The target was DNA polymerase type-X family protein pol4 from Schizosaccharomyces pombe.

Target sequence: MKILASSTNYVLHNRLSNSQYEDARSKIVNFGGEFTNDAAKADYIFVNYSQINRVRRELRTIGTPLETCVSCKLIVKIDWLNEPKESLTPGNPYVIWH

Starting antibody Fv, with heavy (HC) and light (LC) chains each numbered sequentially: VH: QVQLQQWGAGLLKPSETLSLTCAVYGGSFSNYHWSWIRQPPGKGLEWIGEIDHSGATIYNPSLKSRVTISVETSKNQFSLKLSSVTAADTAVYYCARNDYPWDYFDYWGRGTLVTVSS VL: DIEMTQSPDSLAVSLGERATINCRSSQSVLYSADNKNYLAWYQQNPGQPPKLLIYWASTRESGVPDRFSGSGSGTDFTLTISSLQAEDVAVYYCQQYYQTPLTFGQGTKVEIK

The two are predicted to dock like this:
């Protein structure tokens, strides 16, 4: 069973190069997740931030404030995709919001 | 008490690269974001961009193609490069600290006037 | 981009009188999740960098005199100097930090009449 099976996933492009962004998208698919270009539809939002208020600002910037992302379960530091040793749960060290 | 000290060349010719450095004293470098903001003489303020201790940046889209902000975390310093300058880039350039965890600016450098001559 | 528009561009006020500066944003800077207005005010004396006066629209920064107060919500904000002092001669700027790019008003110059 793949670690992102049955999830819809968004990658916040901020603070990622184009190659880092594409690499993250490829990893999501390889891990069994679906990718979306619409943060409001995602179960998981992957970010290159450690602080939730920075992520909230960027989601407001793109017109998708976190409050409109009714399906969102977790906001996760992007580095989790490099070594996904543990399933994404609220207690996961890479999770900055749930 | 936090102090931001800035330096760099103040007189440039068109097409040169503006280069400024800001050093942070008396506070945490790693917990905050750090911004460059400019002010043409007698005019308002324009946010150029920001950086954190890891080197991650966000730039004003109006300047993004010409701006590079970098960090030297071991020295508590961050820098601005603005390429291909013109007379329109003549301004006082400030470094400033974004307050944690938000983005109003609670500490500012003294400013560096950069003049682009013809 | 959120445009910030200040009015007036300049005003002259007698010592001890009230000065009122308005700031309007092109879209709301009130964040519904925390019910806070992401709006700051700065004072810039001649030859000096800006100095933070007010954040969250109405919260005074430490060391700022009580004669400075901020009010408003959403798109319309006011900075009030209740009794103008000589040292208050400066240019005042509003700034939104709701989203990037971070943007400032064009400034309001306050002078003694």
């Amino acid at each position: 069973m793949k670690i992102l099976a049955s999830s819809t996933n968004y990658v916040l492009h901020n603070r990622l190069s184009n190659s880092q962004y594409e690499d993250a998208r490829s990893k999501i698919v390889n891990f069994g997740g679906e990718f979306t270009n619409d943060a409001a539809k995602a179960d998981y939002i992957f970010v290159n931030y450690s602080q939730i208020n920075r992520v909230r600002r960027e989601l407001r910037t793109i017109g998708t404030p976190l409050e409109t992302c009714v399906s969102c379960k977790l906001i996760v530091k992007i580095d989790w995709l490099n070594e996904p040793k543990e399933s994404l749960t609220p207690g996961n060290p890479y999770v900055i919001w749930h | 008490q936090v102090q931001l000290q800035q330096w760099g060349a103040g007189l440039l010719k068109p097409s040169e690269t503006l280069s400024l450095t800001c050093a942070v004293y008396g506070g945490s470098f790693s917990n905050y974001h750090w911004s460059w903001i400019r002010q043409p003489p007698g005019k308002g303020l324009e946010w150029i961009g920001e950086i954190d201790h890891s080197g991650a940046t966000i730039y004003n889209p109006s300047l993004k193609s010409r701006v590079t902000i970098s960090v030297e975390t071991s020295k508590n310093q961050f820098s601005l490069k603005l390429s291909s300058v013109t007379a329109a880039d003549t301004a006082v350039y400030y470094c400033a600290r974004n307050d944690y965890p938000w983005d109003y600016f609670d500490y500012w450098g003294r400013g560096t006037l950069v003049t682009v001559s013809s | 981009d959120i445009e910030m528009t200040q009015s007036p561009d300049s005003l002259a006020v007698s010592l001890g009188e009230r000065a009122t500066i308005n700031c309007r944003s092109s879209q709301s800077v009130l964040y519904s999740a925390d019910n806070k207005n992401y709006l700051a005010w700065y004072q810039q004396n001649p030859g000096q960098p800006p100095k933070l006066l007010i954040y969250w629209a109405s919260t005074r920064e430490s060391g700022v005199p009580d004669r400075f107060s901020g009010s408003g919500s959403g798109t319309d904000f006011t900075l009030t100097i209740s009794s103008l002092q000589a040292e208050d001669v400066a240019v005042y700027y509003c700034q939104q930090y709701y989203q990037t790019p971070l943007t400032f008003g064009q400034g309001t110059k306050v002078e003694i009449k």

All structures and binding effects were computed, not measured.

The first mutant changed LC tyrosine 38 to glutamate, at a position that only grazed target Arg60. Predicted binding was weaker, and the starting antibody remained the working design. No reliable binding pose emerged, so contacts could not explain why an acid near an arginine failed to help.

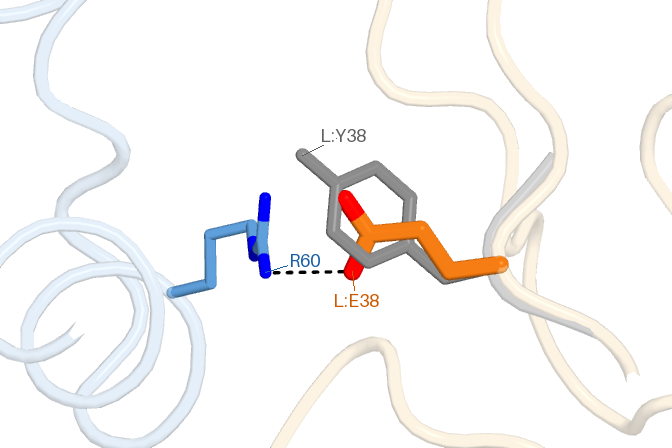
LC tyrosine 38 to glutamate beside target Arg60, with the old side chain in gray, the new one in orange and target residues in blue. Throughout, dashed lines are the polar contacts of just the one model drawn; only those that persist from model to model count as bonds in the text.

Swapping HC histidine 33 to tyrosine replaced a ring that lay against target Arg54 and hydrogen-bonded to it. This mutant came out far ahead in the prediction and became the working design. The tyrosine kept the packing without the hydrogen bond, suggesting that a broader aromatic face against the arginine mattered more than the polar contact.

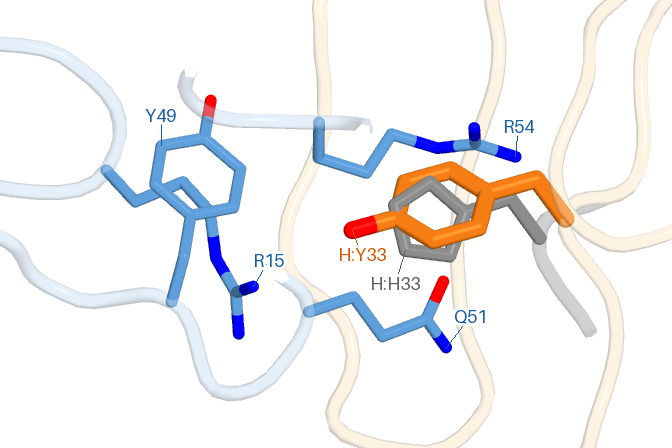
HC histidine 33 to tyrosine, with target Arg15, Tyr49, Gln51 and Arg54.

HC isoleucine 58, in only marginal contact with target Asn14, Tyr49, Arg57 and Glu58, was changed to glutamine. The swap was predicted to be tolerated, without gain, and was not kept. The amide hydrogen-bonded to target Tyr49 and Glu58, and HC Glu50 gained a salt bridge to target Arg54. These additions may have been offset by the loss of HC Asp52's salt bridge to target Arg15 and HC Trp102's backbone hydrogen bond with target Arg54.

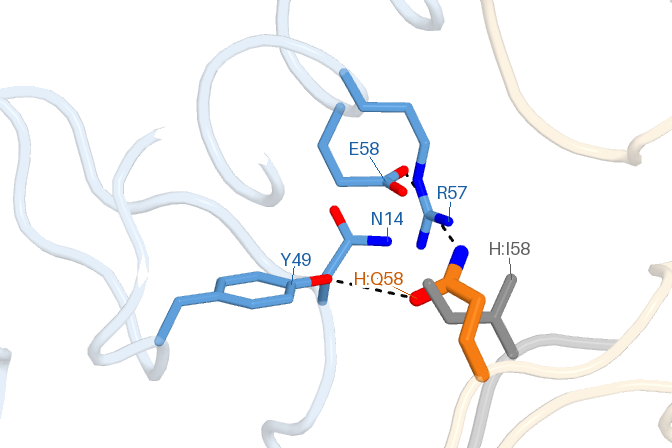
HC isoleucine 58 to glutamine, with target Asn14, Tyr49, Arg57 and Glu58.

At the same loosely engaged position, another mutant took HC isoleucine 58 to tyrosine. It came out about level in the prediction, and isoleucine stayed. The ring rested on target Asn14 and Arg15, and HC Tyr33 and Asp103 also gained packing, but more surface contact was apparently not enough here.

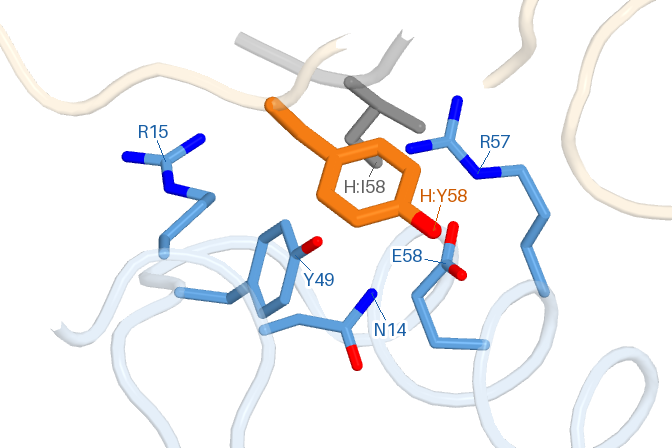
HC isoleucine 58 to tyrosine, with target Asn14, Arg15, Tyr49, Arg57 and Glu58.

Changing HC alanine 56 to threonine enlarged a residue that sat against target Arg15. The swap was expected to reduce affinity and was dropped. Threonine kept that contact and added a hydrogen bond to the arginine, while LC Ala33 gained a backbone hydrogen bond with target Glu67. These contacts did not account for the decline, though a branched side chain may have fitted poorly.

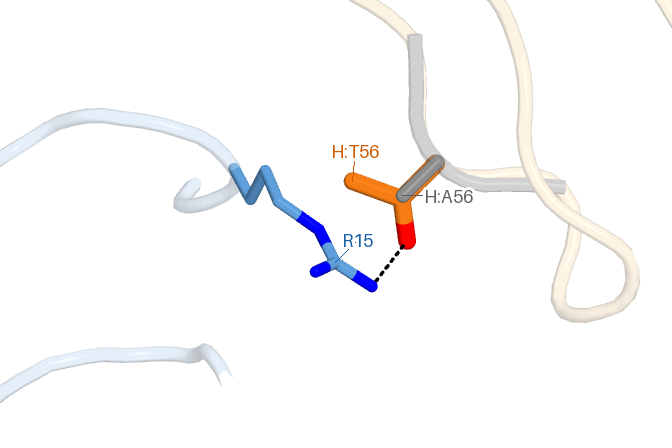
HC alanine 56 to threonine, with target Arg15.

The swap of HC isoleucine 58 to asparagine again replaced the side chain that skirted target Asn14, Tyr49, Arg57 and Glu58. Predicted binding was stronger, and asparagine entered the working design. It hydrogen-bonded to target Glu58, although HC Glu50 now lay close to that like charge. Since glutamine had also bonded to this glutamate without benefit, the shorter amide perhaps did so with less disturbance to its neighbors.

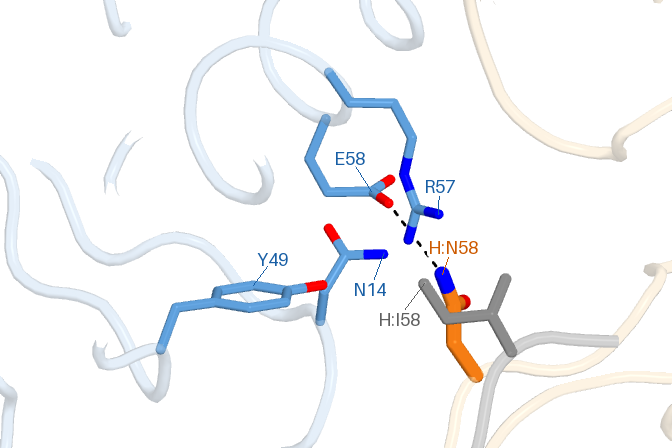
HC isoleucine 58 to asparagine, with target Asn14, Tyr49, Arg57 and Glu58.

HC aspartate 52, which formed a salt bridge with target Arg15, was next changed to phenylalanine. This was predicted to be severely damaging, and aspartate was retained. The mutant could not be placed on the target with confidence. The likely cause was the exchange of the arginine's charge partner for a bulky, nonpolar ring.

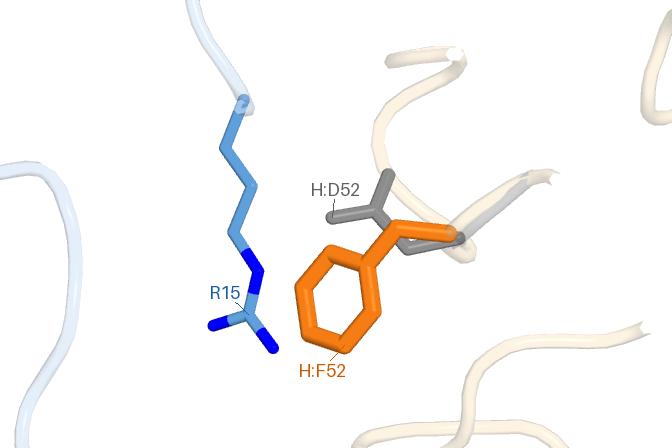
HC aspartate 52 to phenylalanine, with target Arg15 and the previous binder overlaid on the new pose.

Swapping LC glutamine 99 to valine altered a residue that leaned on target Thr61. The change was predicted to be advantageous and was carried forward. Valine packed against both target Arg60 and Thr61, while LC Thr100 lost a hydrogen bond to the latter. A compact hydrophobic group plausibly suited the threonine's methyl and the arginine's aliphatic stem.

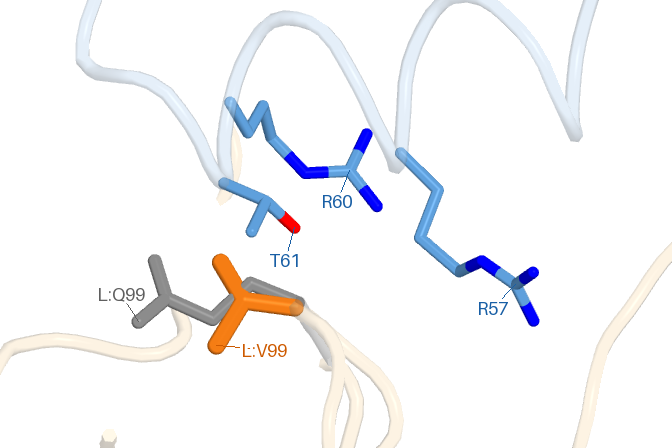
LC glutamine 99 to valine, with target Arg57, Arg60 and Thr61.

A double mutant combined HC alanine 56 to phenylalanine with HC proline 101 to glutamine. The alanine had met target Arg15 through packing and a backbone hydrogen bond; the proline had lain against target Asn53 and shared a backbone hydrogen bond with target Arg54. The pair came out behind in the prediction and was set aside. HC Phe56 kept only the packing, HC Gln101 hydrogen-bonded to target Asn53, and among other shifts HC Asn58 lost a hydrogen bond to target Asn14. Crowding at HC position 56 would fit the threonine result, but neither swap was tested alone.

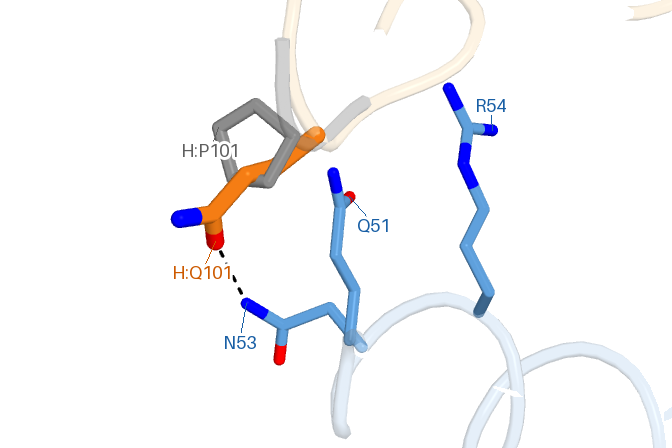
HC proline 101 to glutamine, one swap of the pair, with target Gln51, Asn53 and Arg54.

HC proline 101 to glutamine was then paired with LC valine 99 to glutamine. The proline had contacted target Asn53 and Arg54, and the valine target Arg60 and Thr61. Predicted binding was essentially unchanged, so the working design stood. HC Gln101 again bonded to target Asn53, LC Gln99 packed only against target Thr61, and HC Tyr100 gained backbone hydrogen bonds with target Gln51 and Arg54. The HC swap may have compensated for losing valine, which would point to phenylalanine as the liability in the preceding mutant.

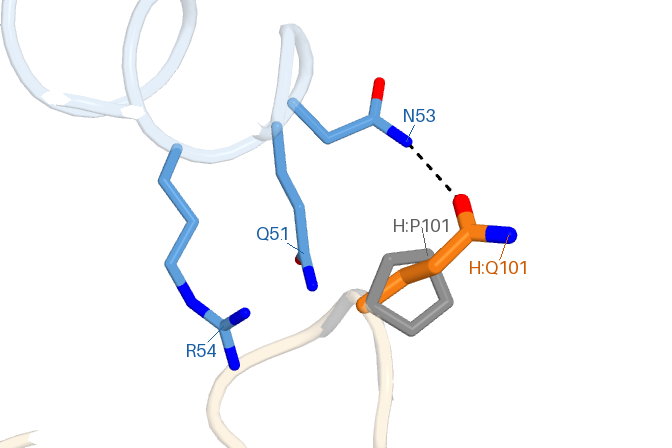
HC proline 101 to glutamine in this second pairing, with target Gln51, Asn53 and Arg54.

Another mutant joined HC asparagine 98 to leucine with HC proline 101 to threonine. The asparagine had scarcely reached target Arg54, whereas the proline engaged both target Asn53 and Arg54. Together the swaps were expected to enhance affinity, and both passed into the working design. Neither new residue made much contact, but HC Tyr100 traded packing against target Gln51 for backbone hydrogen bonds with that residue and target Arg54. The loop may have settled more favorably, although the same bonds had appeared before without net gain, and neither swap could be credited individually.

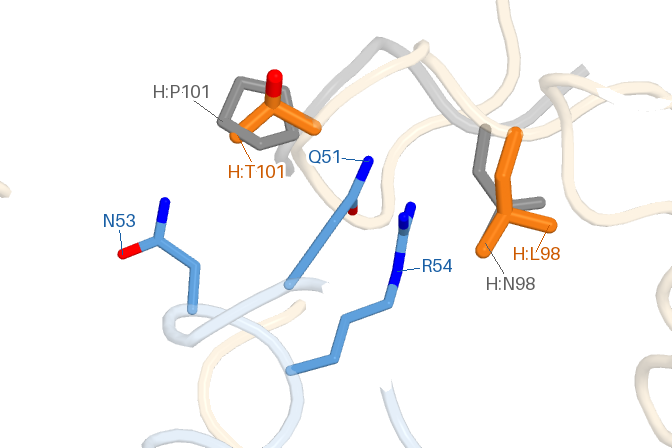
HC proline 101 to threonine and asparagine 98 to leucine, with target Gln51, Asn53 and Arg54.

LC alanine 33, which rested against target Glu67, was changed to serine. The swap was expected to leave affinity much as it was and was not adopted. Serine preserved the packing and hydrogen-bonded to the glutamate, and HC Thr57 gained a main-chain hydrogen bond with target Arg15. The new bonds may simply have replaced bonds to water.

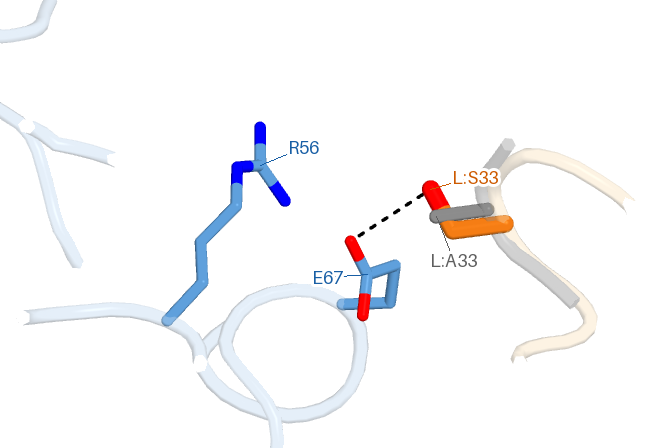
LC alanine 33 to serine, with target Arg56 and Glu67.

The swap of HC tryptophan 102 to arginine replaced a residue that packed against target Asn53 and made a backbone hydrogen bond with target Arg54. It was predicted to be tolerated but no better, and tryptophan remained. The backbone bond survived, the packing did not, and among other rearrangements HC Glu50 moved its salt bridge from target Arg57 to Arg54. This position seemed to contribute mainly through its backbone.

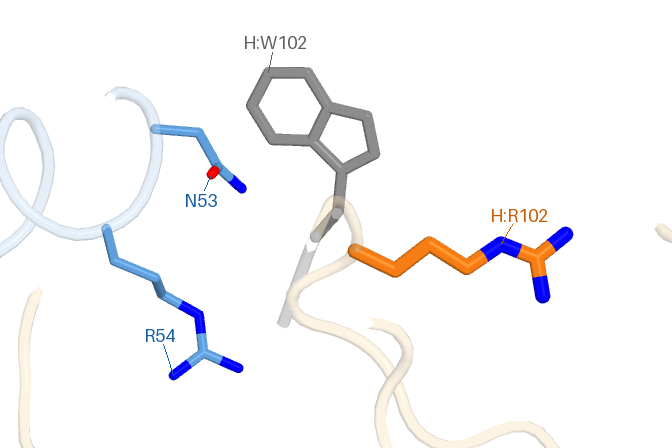
HC tryptophan 102 to arginine, with target Asn53 and Arg54.

HC threonine 101 to glutamine was combined with LC alanine 33 to asparagine. The threonine had only brushed target Gln51, Asn53 and Arg54, while the alanine lay on target Glu67. The mutant came out roughly even in the prediction, and neither swap was kept. Glutamine stayed equally peripheral, and asparagine added a hydrogen bond to target Glu67 that, like serine's, appeared to be worth little.

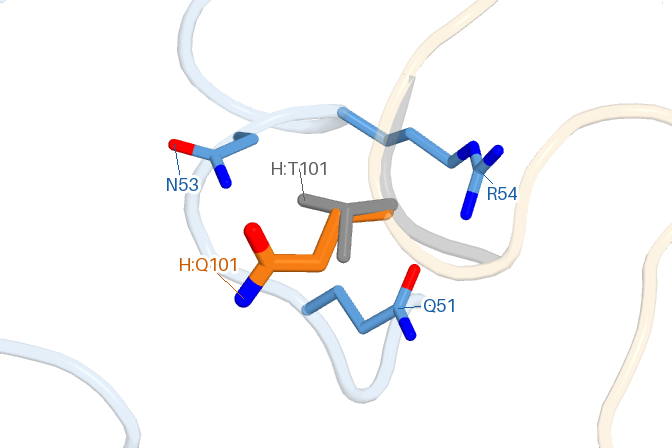
HC threonine 101 to glutamine, with target Gln51, Asn53 and Arg54.

The best design overall carried HC Tyr33, Asn58, Leu98 and Thr101 together with LC Val99, and its predicted binding was far stronger than that of the starting antibody.

Its sequence was: VH: QVQLQQWGAGLLKPSETLSLTCAVYGGSFSNYYWSWIRQPPGKGLEWIGEIDHSGATNYNPSLKSRVTISVETSKNQFSLKLSSVTAADTAVYYCARLDYTWDYFDYWGRGTLVTVSS VL: DIEMTQSPDSLAVSLGERATINCRSSQSVLYSADNKNYLAWYQQNPGQPPKLLIYWASTRESGVPDRFSGSGSGTDFTLTISSLQAEDVAVYYCQQYYVTPLTFGQGTKVEIK

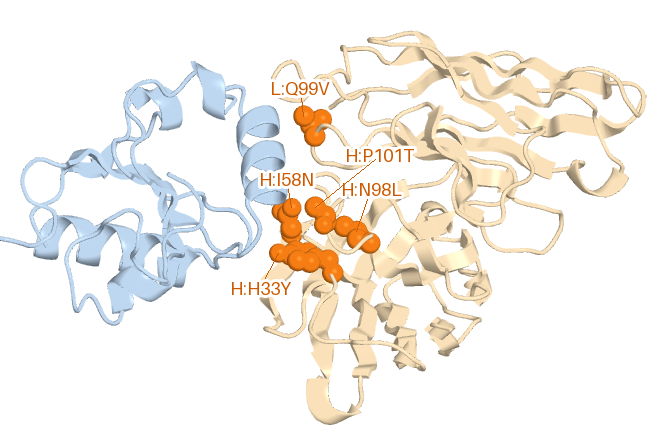
The whole final complex, with the target in pale blue, the binder in pale orange and side chains that differ from the start as orange spheres.

Against this arginine-rich site, the predictions favored a binder that combined acidic and aromatic side chains. HC Asp52 paired with target Arg15, HC Glu50 with target Arg57, and HC Asp103 with target Arg54 and Arg57, although only the first of these acids was varied. HC Tyr33, the largest predicted gain, covered target Arg15, Tyr49 and Arg54, while the unvaried LC Tyr31 and Tyr98 lay against target Arg60. The predictions also favored a short amide at HC 58 facing target Asn14 and Glu58, a compact hydrophobic residue at LC 99 against target Arg60 and Thr61, and leucine and threonine together at HC 98 and 101, in a loop that bonded extensively through backbone contacts. They disfavored a nonpolar ring in place of HC Asp52, enlargement of HC Ala56 and glutamate in place of LC Tyr38, and gave little reward for extra hydrogen bonds from LC 33.